The target was Triple gene block protein 1 from Carlavirus.

Target sequence: MDVLIKLALERGFDRIHSNYSGCAVFHCVPGAGKTTLIRDLLQRDSRFQALTFGVVDKQSLSGRRIKGPSERLEEGKLTIVDEYTEGDWEIYKPIALFGDPIQSCNLSRVKPSNFECRRTFRFGRQTCALLGRLGFHITSEFDDEVIIGDVFSIEPEGLIIAFEPEVKELLEDHGCDYSEPCALRGRTTKAVTFITASESIPESLAHLFFIALTRHQEKLIVLSRNATFGAT

Starting nanobody, numbered sequentially along the chain: QVQLVESGGGLVQPGGSLRLSCAASRSLESFIEMGWYRQAPGKERESVASHAVGQPPEYADSVKGRFTISRDNAKNTVYLQMNSLKPEDTAVYYCTTLTRREGFTSWGQGTQVTVSS

Computed backbone of the complex, before any changes:
């Protein structure tokens, strides 16, 4: 536990409270470096093992990697669960849970946090400013580019993301490929175009919008009718 | 930002009762977790009660059977009913919440509860 907490504090997690009764909860934003933190811990200290309900690590010679829920875990090791809101983590009796409540599809799995990190290394300040206007509070030390525009005036770039039925129909009618946010959890790309029919974010769909707005590293284009999404 | 304002603290004799209220600036329906924490002088802050959507409420062992968390969605208010109060319950009590958009715990400014004869 002490090795994990020391590493998390070094990596920009803030302590919220210390009463965790043997299982500490770590919440962080997309791109906060939690996967890297867990990988580094596994290399530093052989007492730990980790699994995720998200994207697993590739095979390695050491075998000290983040595993999937169907893989065998070793008895007597200290277990970390990543993406904990996405599966039945309790059966693994973990000493730490990592996740992002904003992206969670299942609110009933969210636990109070002991440690939090609001700093991203994935996207930049322009995206953080947009997210702030939408009520999501994330910081970045990096720069990126955000373009908010009209769907009929600006050409999409990079990965096209959509999930609303009328937007999907429009894209399909024009032979355009797109991805839905649920398929993109844990994935990253240089440039994203998110196309939406909405002017504001319904609370029930907040996780889908948040995923769509946080997949890029360098450039985010948000297209809507008359450029109305996120207008102040 | 969700704003949380606690009230209902005060001085009470051992064995007495208080009901703490926490007024929220947003509809409680947007909250995925609501809770109460306390901090006694010279001690670390501790969880008292927690209620995540779709789960039964959870309580610290020291308050089980005496404290009850509840809410009134029409008034946007979370409550902590504190019965059979003991001197050990003396602390500043904080209301907390987690909304999907905040992504992180929001805290009220606290209300003092003092249990003394």
């Amino acid at each position: 536990m002490d090795v994990l907490i020391k590493l998390a504090l070094e990596r920009g997690f803030d302590r919220i409270h210390s009463n965790y009764s043997g299982c500490a909860v770590f919440h962080c934003v997309p791109g906060a470096g939690k996967t890297t933190l867990i990988r580094d811990l596994l290399q530093r200290d052989s007492r730990f093992q980790a699994l995720t309900f998200g994207v697993v690590d590739k095979q390695s010679l050491s075998g000290r990697r983040i595993k999937g829920p169907s893989e065998r875990l070793e008895e007597g090791k200290l277990t970390i669960v990543d993406e904990y809101t996405e599966g039945d983590w309790e059966i693994y009796k973990p000493i730490a849970l990592f996740g992002d409540p904003i992206q969670s599809c299942n609110l009933s799995r969210v636990k109070p946090s002991n440690f939090e990190c609001r700093r991203t290394f994935r996207f930049g300040r322009q995206t953080c400013a947009l997210l702030g206007r939408l009520g999501f509070h994330i910081t970045s030390e990096f720069d990126d580019e955000v373009i908010i525009g009209d769907v009929f005036s600006i050409e999409p770039e990079g990965l096209i993301i959509a999930f609303e039925p009328e937007v999907k129909e429009l894209l399909e009618d024009h032979g355009c490929d797109y991805s839905e946010p649920c398929a993109l959890r844990g994935r990253t790309t240089k440039a994203v175009t998110f196309i939406t029919a909405s002017e504001s974010i319904p609370e029930s769909l907040a996780h889908l919008f948040f995923i769509a707005l946080t997949r890029h590293q360098e450039k985010l284009i948000v297209l809507s009718r008359n450029a109305t999404f996120g207008a102040t | 930002q969700v704003q949380l304002v606690e009230s209902g603290g005060g001085l009470v004799q051992p064995g007495g009762s208080l009901r703490l209220s926490c007024a929220a600036s947003r509809s409680l329906e947007s909250f995925i977790e609501m809770g109460w924490y306390r901090q006694a002088p010279g001690k670390e802050r501790e969880s008292v009660a927690s209620h995540a959507v779709g789960q039964p409420p959870e309580y610290a062992d020291s308050v089980k059977g005496r404290f009850t968390i509840s809410r009134d969605n029409a008034k946007n208010t979370v409550y902590l009913q504190m019965n059979s109060l003991k001197p050990e319950d003396t602390a500043v009590y904080y209301c907390t919440t987690l909304t999907r958009r905040e992504g992180f715990t929001s805290w009220g400014q606290g209300t003092q509860v003092t249990v003394s004869s």

All structures and binding outcomes below were predicted from modelled interfaces, and none was measured.

## Step 1: binder position 30

The variant with asparagine in place of Ser30 was predicted to bind about as well as the starting sequence. In CDR1, serine had only grazed target Glu203, whereas asparagine packed against it, and binder Ile32 gained contact with target Pro101. These additions brought no evident benefit, and serine was retained.

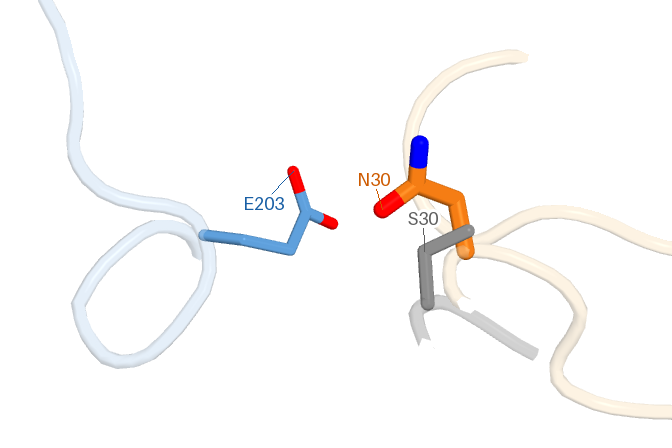
Asparagine (orange) in place of Ser30 (gray), with target Glu203 (blue). In every panel, a dashed line is a polar contact in that particular model; a bond that most other predictions lack is treated as absent in the text.

## Step 2: binder position 32

With methionine in place of Ile32, predicted binding weakened. This CDR1 isoleucine had packed against target Leu107 and Val110, and the variant could not be placed reliably on the target. A compact, branched side chain may have suited these aliphatic residues better than a long, flexible one. Isoleucine was kept.

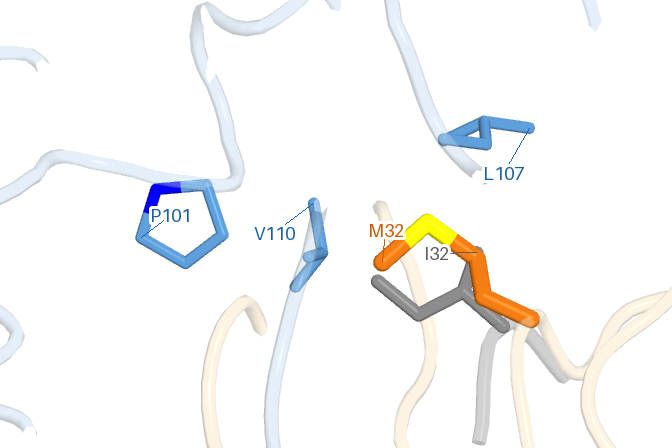
Methionine in place of Ile32, with target Pro101, Leu107 and Val110.

## Step 3: binder position 33

Relative to the parent sequence, glycine in place of Glu33 weakened the modelled association. The CDR1 glutamate had rested against target Pro112. No dependable pose emerged for the variant, but removing the side chain presumably forfeited that packing and may have loosened the loop. The replacement was discarded.

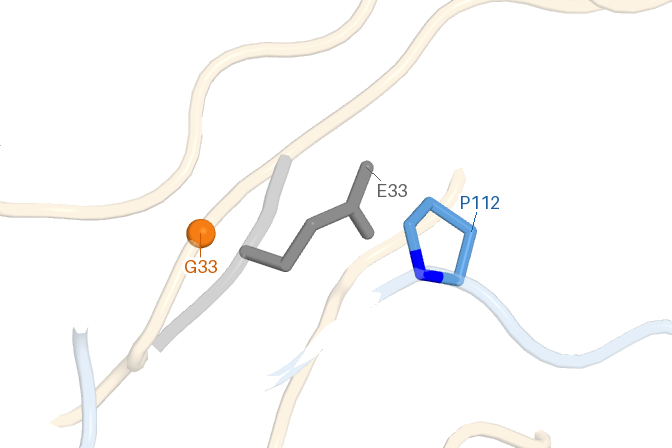
Glycine in place of Glu33, laid onto the parent's pose, with target Pro112.

## Step 4: binder position 32

Arginine in place of Ile32 gave a worse predicted binder. As with methionine, the variant's position on the target was uncertain. Both results suggested that target Leu107 and Val110 favored the shape of isoleucine, and arginine would also have brought a charge to this nonpolar patch. Ile32 again remained.

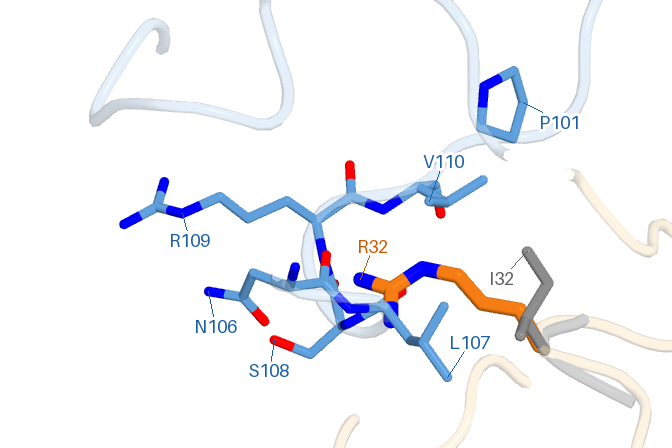
Arginine in place of Ile32, laid onto the parent's pose, with target Pro101 and the stretch from Asn106 to Val110.

## Step 5: binder position 102

The variant with glutamine in place of Glu102 was expected to bind more avidly than the parent sequence. The CDR3 glutamate had made only glancing contact with target Gly135 and His137. Glutamine packed against His137, although binder Arg100 lost its packing on target Ile102. Because the two side chains are nearly the same size, the gain probably came from exchanging a negative charge for a neutral amide. This variant became the parent sequence.

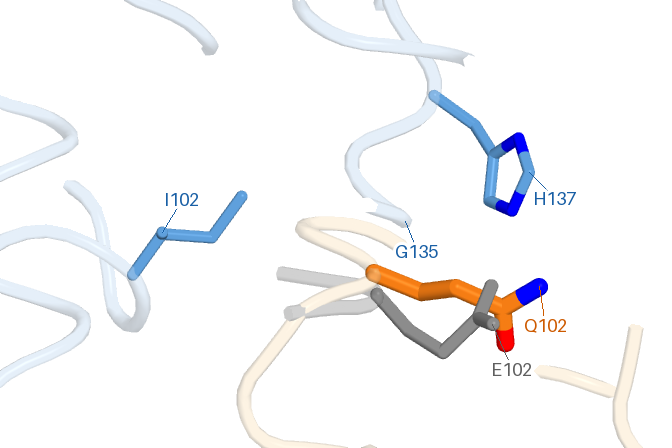
Glutamine in place of Glu102, with target Ile102, Gly135 and His137.

## Step 6: binder position 54

With valine in place of Gly54, computed binding weakened. The CDR2 glycine had no persistent contact with the target. Valine reached target Ser108, but binder Arg100 lost a hydrogen bond to target His207. A branched residue may have restricted the loop or shifted the binder enough to outweigh the new packing. Glycine was retained.

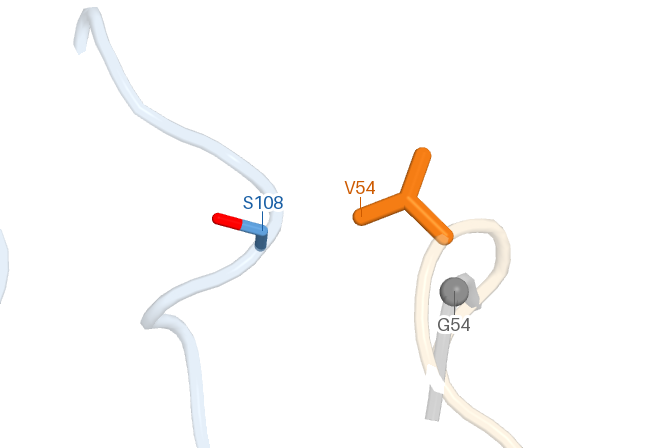
Valine in place of Gly54, with target Ser108.

## Step 7: binder position 33

Relative to the parent sequence, leucine in place of Glu33 strengthened the predicted association. Both residues packed against target Pro112, and in the variant binder Arg100 also packed against target Glu203. Leucine plausibly matched the nonpolar proline ring better than a carboxylate did, while supplying the bulk that glycine lacked. It was carried forward alongside Gln102.

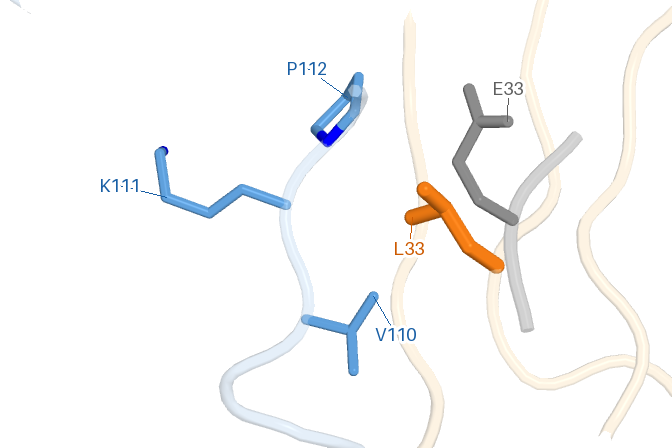
Leucine in place of Glu33, with target Val110, Lys111 and Pro112.

## Step 8: binder position 98

Methionine in place of Leu98 left predicted binding essentially unchanged. In the parent's model, this CDR3 leucine lay just within reach of target His27, Pro101 and Val110. Methionine packed more definitely on Pro101, yet the site appeared to accept either hydrophobic residue. Leucine stayed.

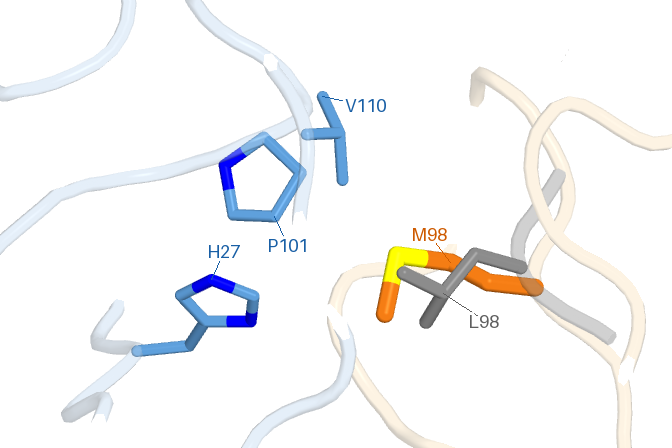
Methionine in place of Leu98, with target His27, Pro101 and Val110.

## Step 9: binder position 103

The variant with threonine in place of Gly103 was predicted to bind less avidly than the parent sequence. The CDR3 glycine had brushed target His27, Pro101 and Ile102, whereas threonine packed against target Val29. That added contact did not explain the decline, though the loop may have needed the small size or backbone freedom of glycine. The replacement was dropped.

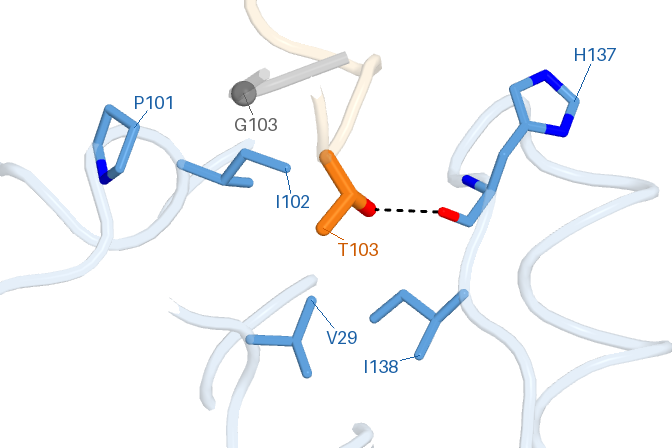
Threonine in place of Gly103, with target Val29, Pro101, Ile102, His137 and Ile138.

## Step 10: binder position 28

With isoleucine in place of Leu28, modelled binding held steady. Neither residue maintained contact with the target from this CDR1 position, consistent with a neutral exchange of similar side chains. Binder Arg100 gained a hydrogen bond to the backbone of target Ser104 without apparent advantage. The parent sequence was unchanged.

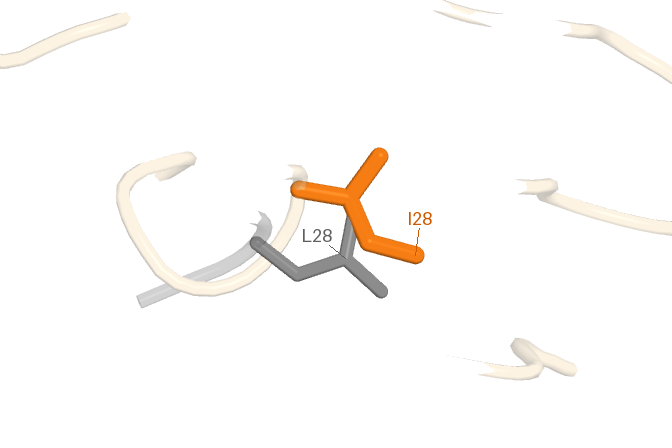
Isoleucine in place of Leu28, with no target residue near enough to be drawn.

## Step 11: binder position 33

Relative to the parent sequence, phenylalanine in place of Leu33 weakened the computed association. The ring still packed against target Pro112, but binder Arg100 lost contact with target Ala206. Together with the glycine and glutamate results, this suggested a preference for a nonpolar side chain of intermediate size, with an aromatic ring perhaps too bulky. Leucine was kept.

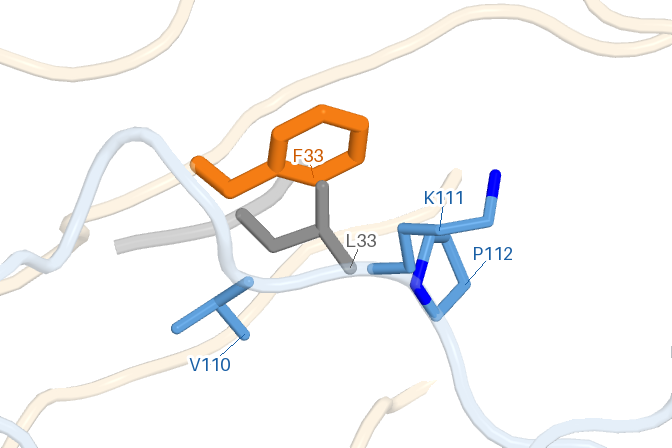
Phenylalanine in place of Leu33, with target Val110, Lys111 and Pro112.

## Step 12: binder position 100

Glutamate in place of Arg100 produced a worse predicted binder. The CDR3 arginine had packed against target Leu107, Glu203 and Ala206 and hydrogen-bonded to His207. Glutamate only skimmed target Pro101, Leu107 and Val110, and the binder shifted. Binder Ile32 and Val53 lost target Leu107, and binder Gln55 lost target Ser108.

New contacts, from binder Arg101 to target Leu107 and from binder Gly103 and Phe104 to target His27, did not compensate. The shorter side chain probably could not span the site, and its negative charge may have been unfavorable near target Glu203. Arginine was retained.

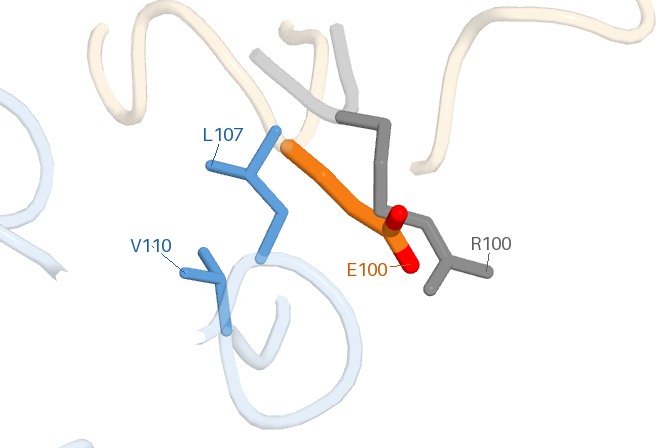
Glutamate in place of Arg100, with the parent laid onto the new pose and target Leu107 and Val110 shown.

## Step 13: binder position 55

The variant with leucine in place of Gln55 was expected to bind far less avidly than the parent sequence. Both CDR2 residues packed against target Ser108, but contacts changed elsewhere. Hydrogen bonds from binder Tyr37 to target His17 and from binder Glu44 to target Ser18 disappeared, as did the packing of binder Val53 on target Leu107. Binder Leu33, Tyr37 and Arg45 gained packing on target Lys111, Pro112 and His17, respectively.

Glutamine had hydrogen-bonded to the Ser108 backbone in the starting model, so this site may have favored a polar group, although the local contacts did not account for so large a loss. Gln55 remained.

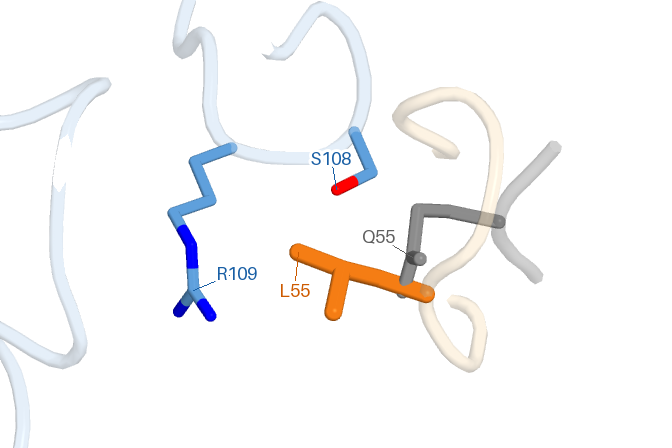
Leucine in place of Gln55, with target Ser108 and Arg109.

## Step 14: binder position 104

With leucine in place of Phe104, predicted binding stayed about the same. The CDR3 phenylalanine had lain against target Val29, Glu116, Cys117 and Arg118. Leucine kept Glu116 and Arg118 and picked up target His27, which implied that hydrophobic bulk sufficed without an aromatic ring. The replacement was not adopted.

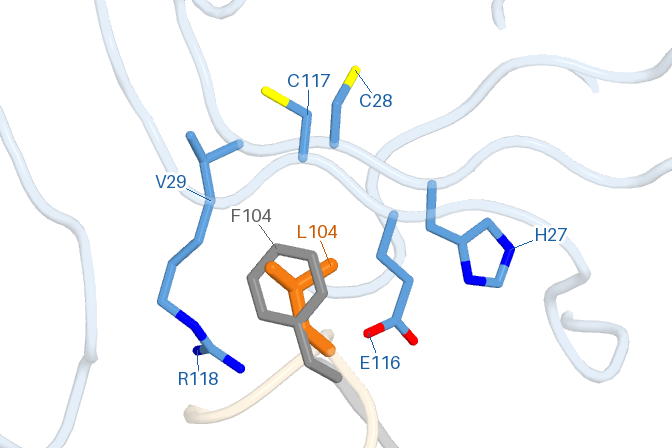
Leucine in place of Phe104, with target His27 to Val29 and Glu116 to Arg118.

## Step 15: binder position 50

Relative to the parent sequence, arginine in place of Ser50 greatly weakened the modelled association. The CDR2 serine had scarcely reached target Pro112, whereas arginine hydrogen-bonded to the backbone of target Ser108 and Val110. Binder Leu33 and Tyr37 gained packing on target Val110 and Pro112, respectively, and binder Gln39 bonded to target Asn19.

However, binder Ile32 lost target Val110, and Tyr37 lost both its packing and its hydrogen bond with target His17. Accommodating the long, charged side chain apparently disrupted more valuable contacts than it created. Serine was kept.

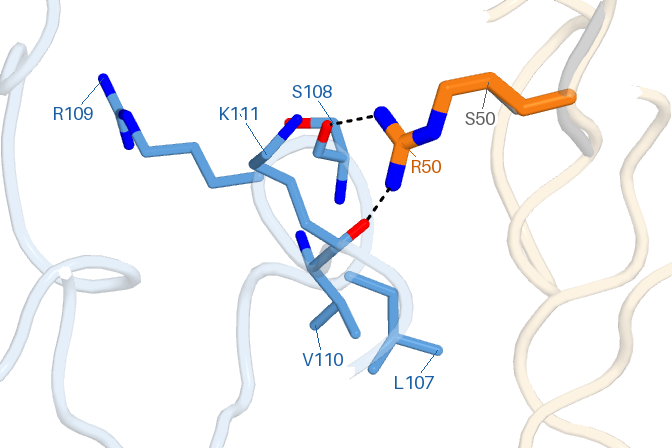
Arginine in place of Ser50, with the parent laid onto the new pose and target Leu107 to Lys111 shown.

## Step 16: binder position 52

Threonine in place of Ala52 yielded a better predicted binder. The CDR2 alanine had sat at the edge of contact with target Ser108 and Val110. Threonine packed against Ser108 and hydrogen-bonded to the Val110 backbone. Its modest size and hydroxyl group probably allowed it to fill a gap and engage the backbone without displacing its neighbors. The replacement was carried forward.

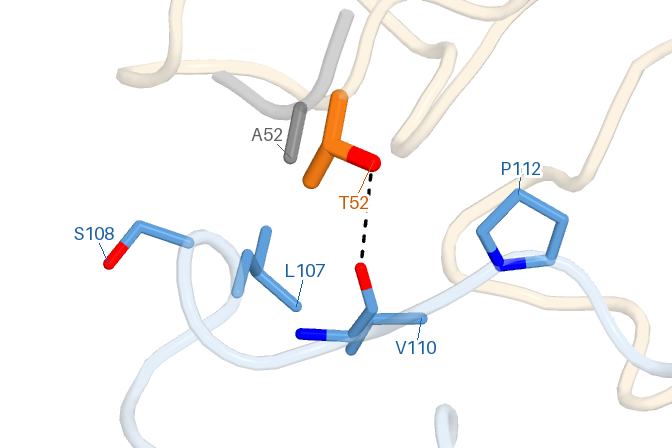
Threonine in place of Ala52, with target Leu107, Ser108, Val110 and Pro112.

## Final design and target preferences

The best design combined Leu33, Thr52 and Gln102. It was predicted to bind far better than the starting nanobody, with moderate confidence in the modelled interface.

Final sequence: QVQLVESGGGLVQPGGSLRLSCAASRSLESFILMGWYRQAPGKERESVASHTVGQPPEYADSVKGRFTISRDNAKNTVYLQMNSLKPEDTAVYYCTTLTRRQGFTSWGQGTQVTVSS

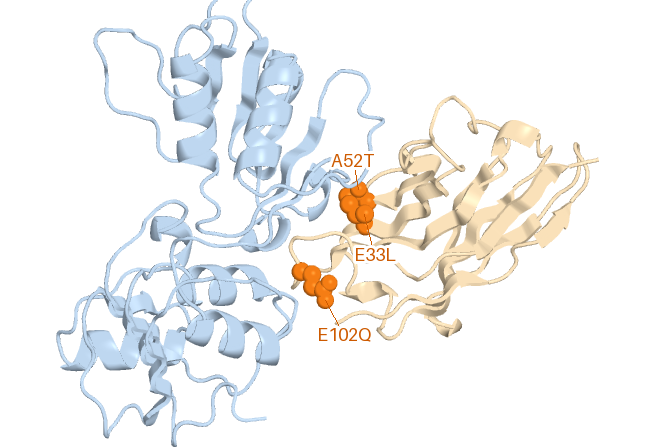
The final complex, with the target in pale blue, the binder in pale orange and the side chains that differ from the start as orange spheres.

Along the target stretch from Leu107 to Pro112, the predictions favored closely fitted aliphatic residues: binder Ile32 against Leu107 and Val110, Val53 against Leu107, and Leu33 against Pro112. Beside target Ser108, they favored a small hydroxyl-bearing residue at binder position 52 and glutamine at 55. In CDR3, they favored a neutral amide at 102, which hydrogen-bonded to target His137 in the final model, and arginine over glutamate at 100. Positions 98 and 104 each tolerated another hydrophobic residue.

Other modelled contacts were never tested by replacement. Binder Arg101 formed a salt bridge with target Glu203 and bonded to the backbone of Leu134 and Ile201, while binder Thr105 bonded to target Glu116. Framework residues Tyr37, Glu44, Arg45, Ser47 and Trp107 engaged the target loop from Ile16 to Asn19.

The predictions disfavored long, flexible side chains at binder position 32, glycine or an aromatic ring at 33, and branched residues in place of Gly54 or Gly103. The largest predicted losses came with arginine at 50 and leucine at 55, both of which cost binder Tyr37 its hydrogen bond to target His17. Overall, the models favored modest refinements of existing contacts over new contacts gained at the expense of the surrounding interface.